# Reshaping a nanobody against a SpoIIAA-like protein from Maricaulis

A leucine on a β-strand sits in the middle of this site on a SpoIIAA-like protein from *Maricaulis*, with a helix and two loops nearby. The binder is a nanobody that reaches it mainly through CDR3. All structures and effects on binding described here come from computation, not experiment.

Target: MSDDFAYTLSMVSNERVLSIQLHGGCHLEATLVSLRTLAETLSNNPIEGLLMDYNKYELTFEMDDFSKVADVYCTEFPDRFPVAFVYKESQVGRAIYMTRRLEETGRPSRAFETSDMALAWLETQLVPRALPPAGGAGQPNDSLGSAG

Starting nanobody: QVQLVESGGGSVQAGGSLRLSCAASGTDRPLQYMGWFRQAPGKEREGVAALNTRDGSTYYADSVKGRFTVSLDNAKNTVYLQMNSLKPEDTALYYCAASVHNLDDALNPFLYAYWGQGTQVTVSA

Predicted structure:
């Protein structure tokens, strides 16, 4: 019985940012499998940044094992890919650890208390687009700087 | 490791019907969403129809509501797209896609990790 662990995926920032809301909790191995599957979504789609929202996630494994989670981010996700984390107060140590590990590999990373703040920061990290593609593709995000 | 194999494409006159099938295999985890997407030449890939395999909810693009029906055979991990009252504008390469994650927009192709190779549907006037 899977007790409410789930990733909920959405696109935000004019289809440029993948937003992931994590629910419930799970053991390390299930977390690693889910992240590797997420890496496939990132590889197969033109995603420019990632928002990982841990606010509803119940952490169930030790800090030392968390380095294996960081390894997936740092080796299997796109290079130079900004990642924002949303965390509970009880997760501050893990958030600091993750952002430091990502920065060491050239991936800009910051941690925030709210998704609105995380998204605002991510939007500062996106490369400006020249023009929308012909045929009615999405518009550039004109609301840069709207913080929560 | 996940493989999606589409079948059922072909040519038909306007007003006709086709049924597409997509069999999923090689899954280590249950699929949570399966859907159909299409791409016409010179156009972006767009969502056509999708379903949530856990609760059976279905989602349809406005352009196909009332004409297309998506359904699932859970025992075979196979999703079907019944396409009725076909129009020339339905001509496209149709893809099956699947996700092991929950999605807030089942018709957004950017949220899907796994894709089939596509099957051509051609509707002549």
């Amino acid at each position: 019985m899977s007790d409410d662990f789930a990733y909920t995926l959405s696109m935000v920032s004019n289809e440029r940012v993948l937003s992931i809301q994590l629910h419930g909790g799970c053991h390390l191995e299930a977390t690693l499998v889910s992240l590797r599957t997420l890496a496939e979504t990132l590889s197969n789609n033109p995603i420019e940044g990632l928002l990982m929202d841990y606010n509803k996630y119940e952490l169930t494994f030790e800090m030392d094992d968390f380095s294996k989670v960081a390894d997936v981010y740092c080796t299997e996700f796109p290079d130079r890919f900004p990642v924002a984390f949303v965390y509970k107060e009880s997760q501050v140590g893990r958030a600091i650890y993750m952002t430091r590990r990502l920065e060491e590999t050239g991936r800009p990373s910051r941690a925030f208390e709210t998704s609105d703040m995380a998204l605002a920061w991510l939007e500062t990290q996106l490369v400006p687009r020249a023009l929308p593609p012909a045929g009615g593709a999405g518009q550039p995000n004109d609301s840069l700087g709207s913080a929560g | 490791q996940v493989q999606l194999v589409e079948s059922g494409g072909g040519s038909v006159q306007a007003g006709g019907s086709l049924r597409l099938s997509c069999a999923a295999s090689g899954t280590d985890r249950p699929l949570q969403y399966m859907g159909w997407f299409r791409q016409a030449p010179g156009k972006e890939r767009e969502g056509v129809a999708a379903l949530n395999t856990r609760d059976g909810s279905t989602y349809y693009a406005d352009s196909v509501k009332g004409r297309f029906t998506v359904s699932l055979d859970n025992a075979k991990n196979t999703v079907y797209l019944q396409m009725n009252s076909l129009k020339p504008e339905d001509t496209a390469l149709y893809y099956c896609a699947a996700s092991v994650h929950n999605l807030d927009d089942a018709l957004n192709p950017f949220l899907y990790a796994y894709w089939g190779q596509g099957t051509q549907v051609t509707v002549s006037a």

Residues are numbered sequentially along each chain, without an antibody numbering scheme.

The target's strand runs through Y7, T8, L9, S10 and M11, and the nanobody's N102 and D104 pair with it through backbone hydrogen bonds. The helix presents V33, S34, T37, L38, E40 and T41, while the loops supply E15, N45 and P46. Each step applies swaps to the parent sequence, the best design so far. All swaps lie in CDR3 unless noted.

## Step 1: D104L and Y114R

Combining D104L with Y114R is predicted to destabilize the complex greatly. In the parent sequence, D104 pairs with the backbone of target L9 and rests against S10, while Y114 touches target T37 and hydrogen-bonds to E40. Arginine might seem a natural partner for that glutamate, but the variant has no reliable pose, and either swap could be responsible. Both are discarded.

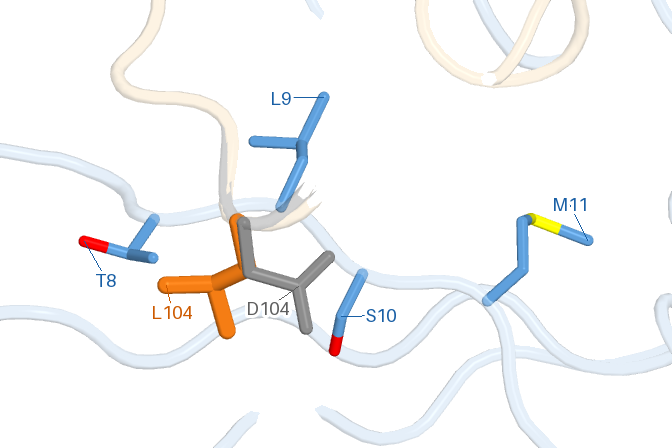
D104L beside target T8, L9, S10 and M11, with the variant laid onto the earlier pose (old side chain gray, new one orange, target residues blue). Each close-up shows one of several predicted models, with close polar atoms joined by dashes; a bond that most other predictions lack is treated as absent in the text.

## Step 2: R29T and F110I

R29T, in CDR1, and F110I are together predicted to stabilize the complex. Threonine stays against target V33 but lacks the arginine's hydrogen bond to S34. Isoleucine keeps the contacts with target M11 and N45, including a backbone hydrogen bond, while giving up the ring's contacts with E15 and P46.

Elsewhere, binder Y114 gains a hydrogen bond to T37, and Y112 and A113 lose theirs to target N45 and N44. These contacts do not readily explain the gain. Both swaps enter the parent sequence.

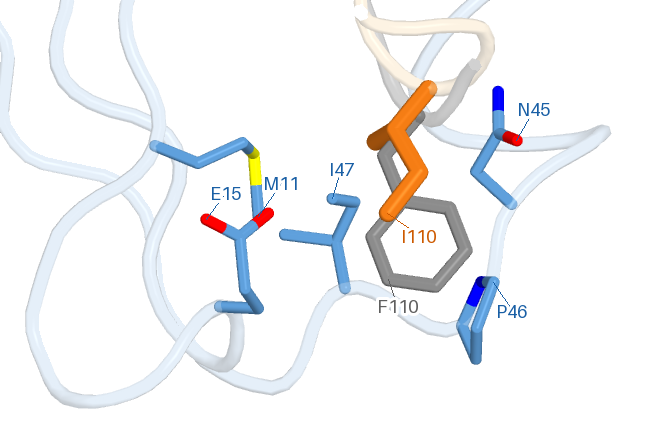
F110I with target M11, E15, N45 and P46.

## Step 3: H101F and D105N

The pair H101F and D105N is also predicted to stabilize the complex. Position 101 sits between the target's strand and helix, touching Y7, L9, T37 and L38. Phenylalanine keeps these neighbors and replaces histidine's hydrogen bond to the S34 backbone with simple contact. Binder Y114 loses its bond to T37.

A nonpolar ring plausibly suits this largely hydrophobic patch. Position 105 has no lasting target contact before or after, although removing its charge could contribute. Both swaps are kept.

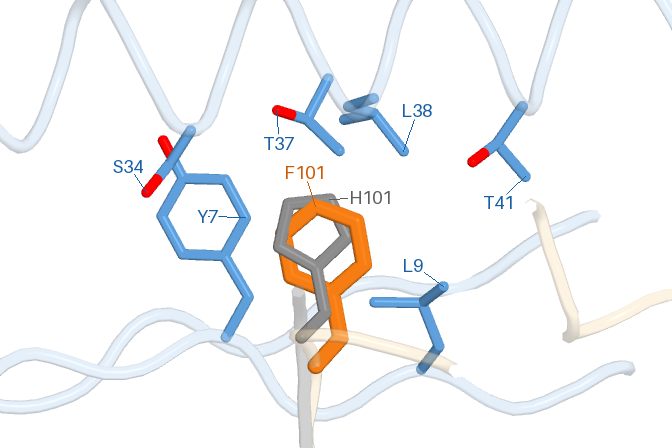
H101F among target Y7, L9, S34, T37 and L38.

## Step 4: L103H and I110M

With L103H and I110M, the complex is predicted to be strongly destabilized. L103 normally lies against target L9, and I110 against M11. Histidine puts a polar ring where two leucines met, which may be costly, but no dependable pose emerges to separate its effect from methionine's. The parent sequence stands.

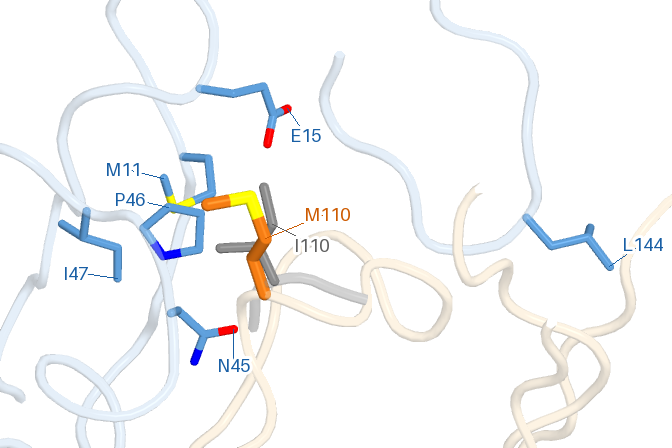
I110M near target M11, E15, N45 and P46.

## Step 5: L103F and D104Q

Introducing L103F and D104Q is predicted to destabilize the complex severely, again leaving the binding geometry uncertain. Both original residues meet target L9, one by nonpolar contact and the other through its backbone. Phenylalanine preserves hydrophobicity and glutamine polarity, but both are larger, so shape may matter along this strand. Neither is retained.

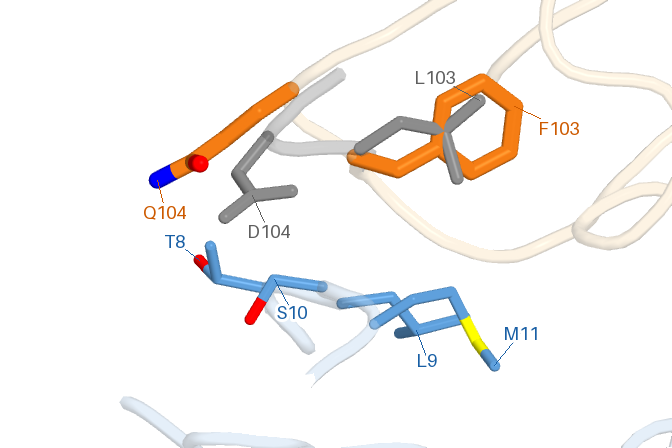
L103F and D104Q alongside target T8, L9, S10 and M11.

## Step 6: D104G and L111A

D104G with L111A is predicted to destabilize the complex sharply. In the parent sequence, L111 covers target L9, S10 and M11. Alanine would leave much of that surface uncovered, and glycine could loosen the segment that pairs with L9. Without a credible pose, both explanations remain inferences. The swaps are dropped.

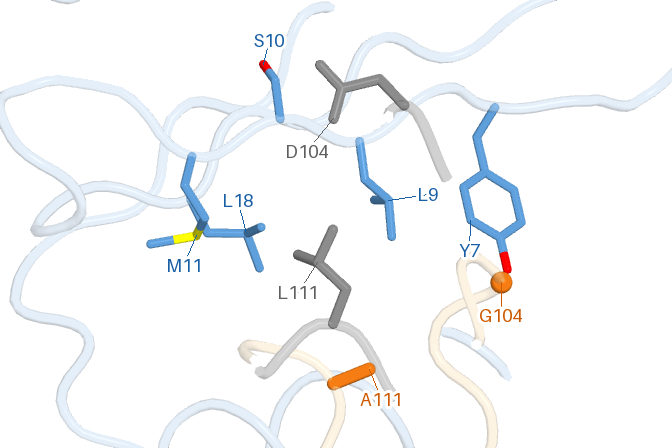
D104G and L111A near target L9, S10 and M11.

## Step 7: N102Q and D104N

The conservative swaps N102Q and D104N are predicted to destabilize the complex. Backbone pairing with target Y7 and L9 survives, as does the contact with S10. Q102 still touches target T8 but no longer hydrogen-bonds to it. The extra methylene may misplace the amide, though the lost charge at 104 could also matter. The parent sequence is unchanged.

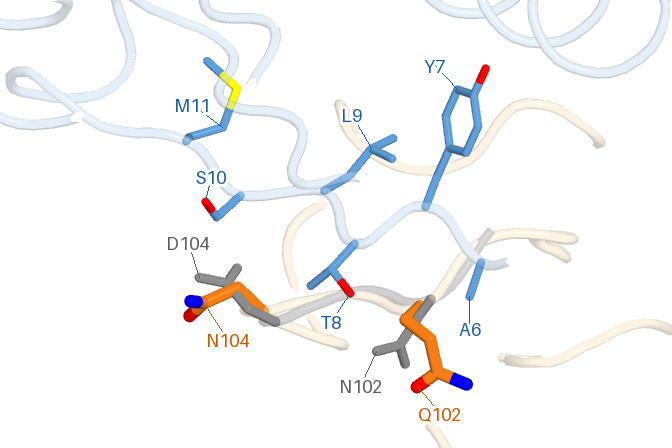
N102Q and D104N along the target strand from Y7 to S10.

## Step 8: F101S and L103A

Making F101S and L103A is predicted to destabilize the complex markedly. Both original side chains touch target L9, and F101 also reaches Y7 and the helix. Shrinking them probably strips away much of the nonpolar contact, and the nanobody can no longer be placed with confidence. Both swaps are rejected.

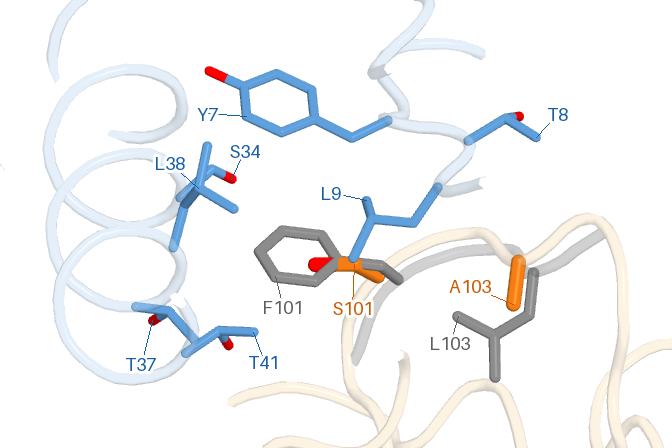
F101S and L103A, laid onto the earlier pose, with target Y7, L9, T37 and L38.

## Step 9: N102M and L111V

For N102M and L111V, the prediction is a greatly destabilized complex with no settled pose. Methionine cannot reproduce the asparagine side chain's hydrogen bonding near target T8, and valine has less reach than leucine across L9, S10 and M11. Either loss could matter, and neither swap is carried forward.

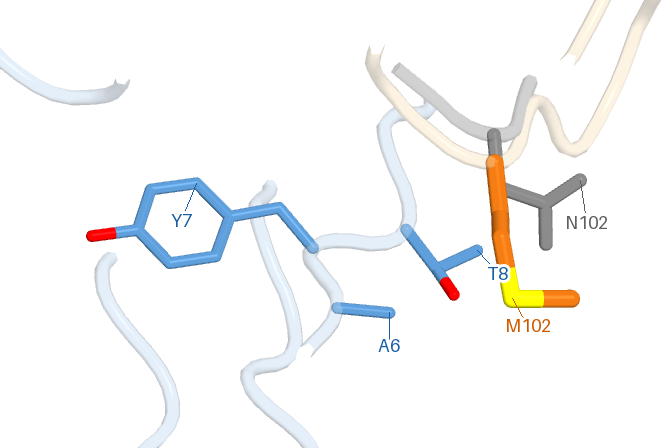
N102M beside target A6, Y7 and T8.

## Step 10: T29D and N108S

T29D in CDR1, paired with N108S, is predicted to destabilize the complex substantially. T29 only grazes target V33 in the parent sequence, and aspartate makes no persistent contact. Serine loses N108's hydrogen bond to target E15 and merely brushes M11. That missing bond is a plausible cause, although the new charge at 29 may contribute. The parent sequence stays.

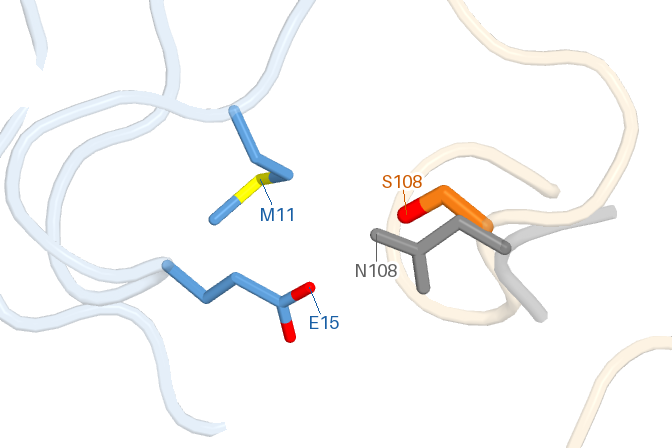
N108S with target M11 and E15.

## Step 11: F101M and L103Y

Together, F101M and L103Y are predicted to destabilize the complex heavily. Methionine replaces the rigid ring between the target's strand and helix with a flexible chain, while tyrosine brings a bulky ring to the contact with L9. No trustworthy pose results, suggesting that hydrophobic bulk alone is insufficient here. Both are set aside.

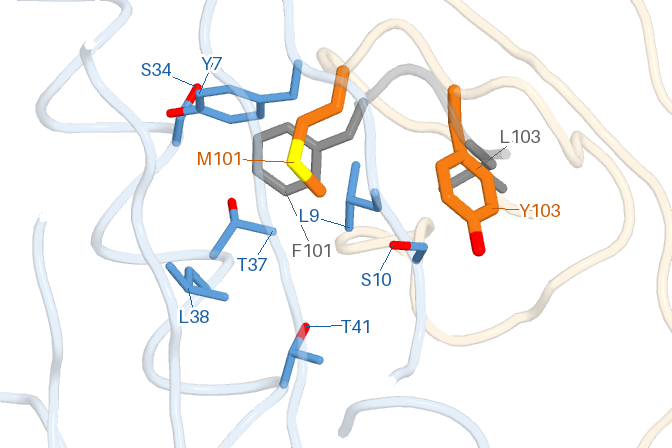
F101M and L103Y near target Y7, L9, T37 and L38.

## Step 12: T29Q and I110K

T29Q in CDR1 and I110K are predicted to stabilize the complex. The pose shifts, and glutamine trades a faint touch on target V33 for a hydrogen bond to T37. Lysine preserves the contact with target M11 and the backbone bond to N45, and adds a hydrogen bond to the backbone of E15.

Lysine's hydrocarbon stem can lie against methionine while its amino group reaches a polar partner. Either new bond may account for the gain, and both swaps join the parent sequence.

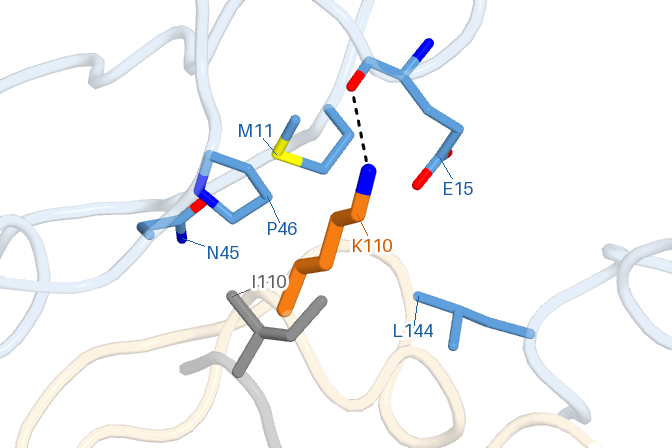
I110K with target M11, E15, N45 and P46.

## Step 13: N108D and L111V

The combination of N108D and L111V is predicted to destabilize the complex considerably. In a shifted pose, valine still touches target L9, S10 and M11. Aspartate, however, replaces a hydrogen bond to target E15 with a negative charge close to that glutamate. Repulsion is a likely contributor, though valine also appeared in step 9 and cannot be cleared. Neither swap stays.

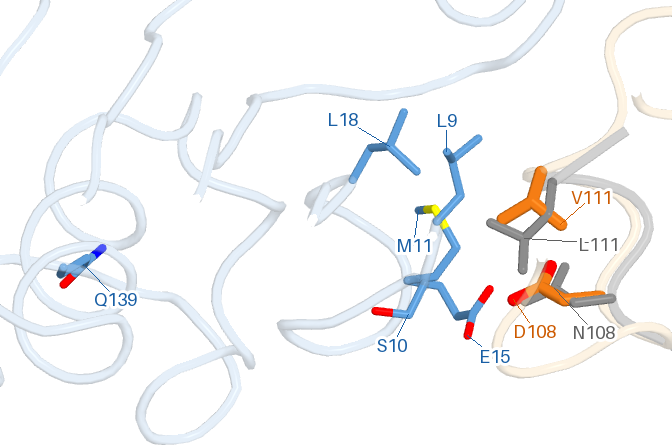
N108D and L111V with target L9, S10, M11 and E15.

## Step 14: F101H and K110F

F101H and K110F, which restore two starting residues, are predicted to destabilize the complex strongly. The pose moves, and histidine keeps target Y7 and L9 but loses T37 and L38. Phenylalanine at 110 touches target M11, E15 and P46 and retains the bond to N45, but lacks lysine's bond to the E15 backbone. The result supports F101 and K110 as a pair, and both remain.

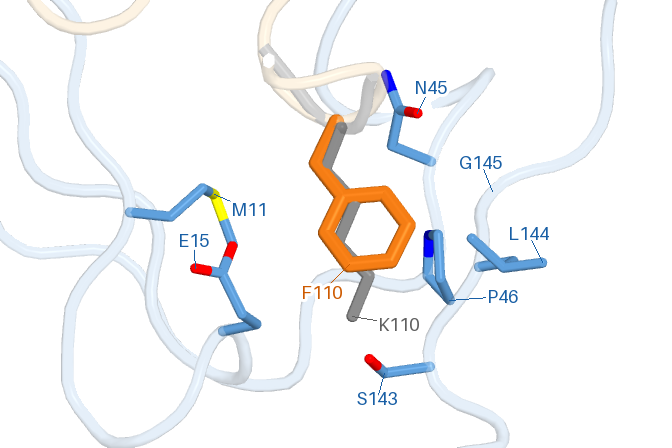
K110F near target M11, E15, N45 and P46.

## Step 15: T58P and D104F

T58P, in CDR2, and D104F are predicted to destabilize the complex by a wide margin. Position 58 makes no sustained target contact with either residue. Despite a shifted pose, F104 retains backbone pairing with target L9 and contact with S10, and binder Y114 gains contact with T37. The contacts leave the loss unexplained, and the swaps are discarded.

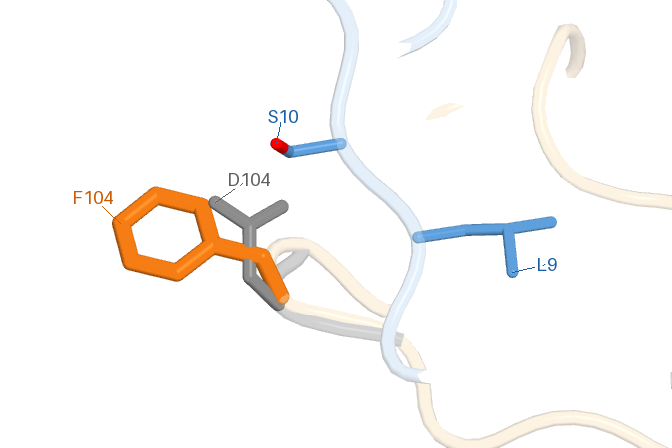
D104F beside target L9 and S10, with the old binder laid onto the new pose.

## The resulting design

The best design comes from step 12 and differs from the start by R29Q, H101F, D105N and F110K. Its complex is predicted to be far more stable than the starting one, with moderate confidence in the modelled interface.

Final nanobody: QVQLVESGGGSVQAGGSLRLSCAASGTDQPLQYMGWFRQAPGKEREGVAALNTRDGSTYYADSVKGRFTVSLDNAKNTVYLQMNSLKPEDTALYYCAASVFNLDNALNPKLYAYWGQGTQVTVSA

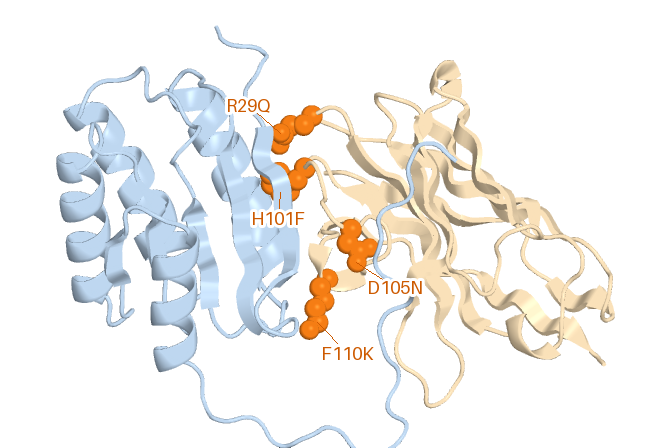
The whole final complex, with the target pale blue, the nanobody pale orange and side chains that differ from the start shown as orange spheres.

## What this target wants from a binder

The predictions favor a CDR3 that pairs with the target's strand through N102 and D104 and surrounds target L9 with well-fitted nonpolar side chains. These are phenylalanine at 101, bridging to the helix, and leucines at 103 and 111.

Around this core, they favor hydrogen-bonding side chains of suitable reach: N102 to target T8, N108 to E15, K110 to the E15 backbone, Q29 to T37 and Y114 to E40. Binder A113 adds a small contact with target T41.

The predictions argue against a negative charge beside target E15, against smaller residues at 101 or 111, and against rings or alanine at 103. Every variant that replaces D104 also fares worse, even when backbone pairing survives. Because all swaps come in pairs, these preferences are inferred from combinations and are not established for any single position.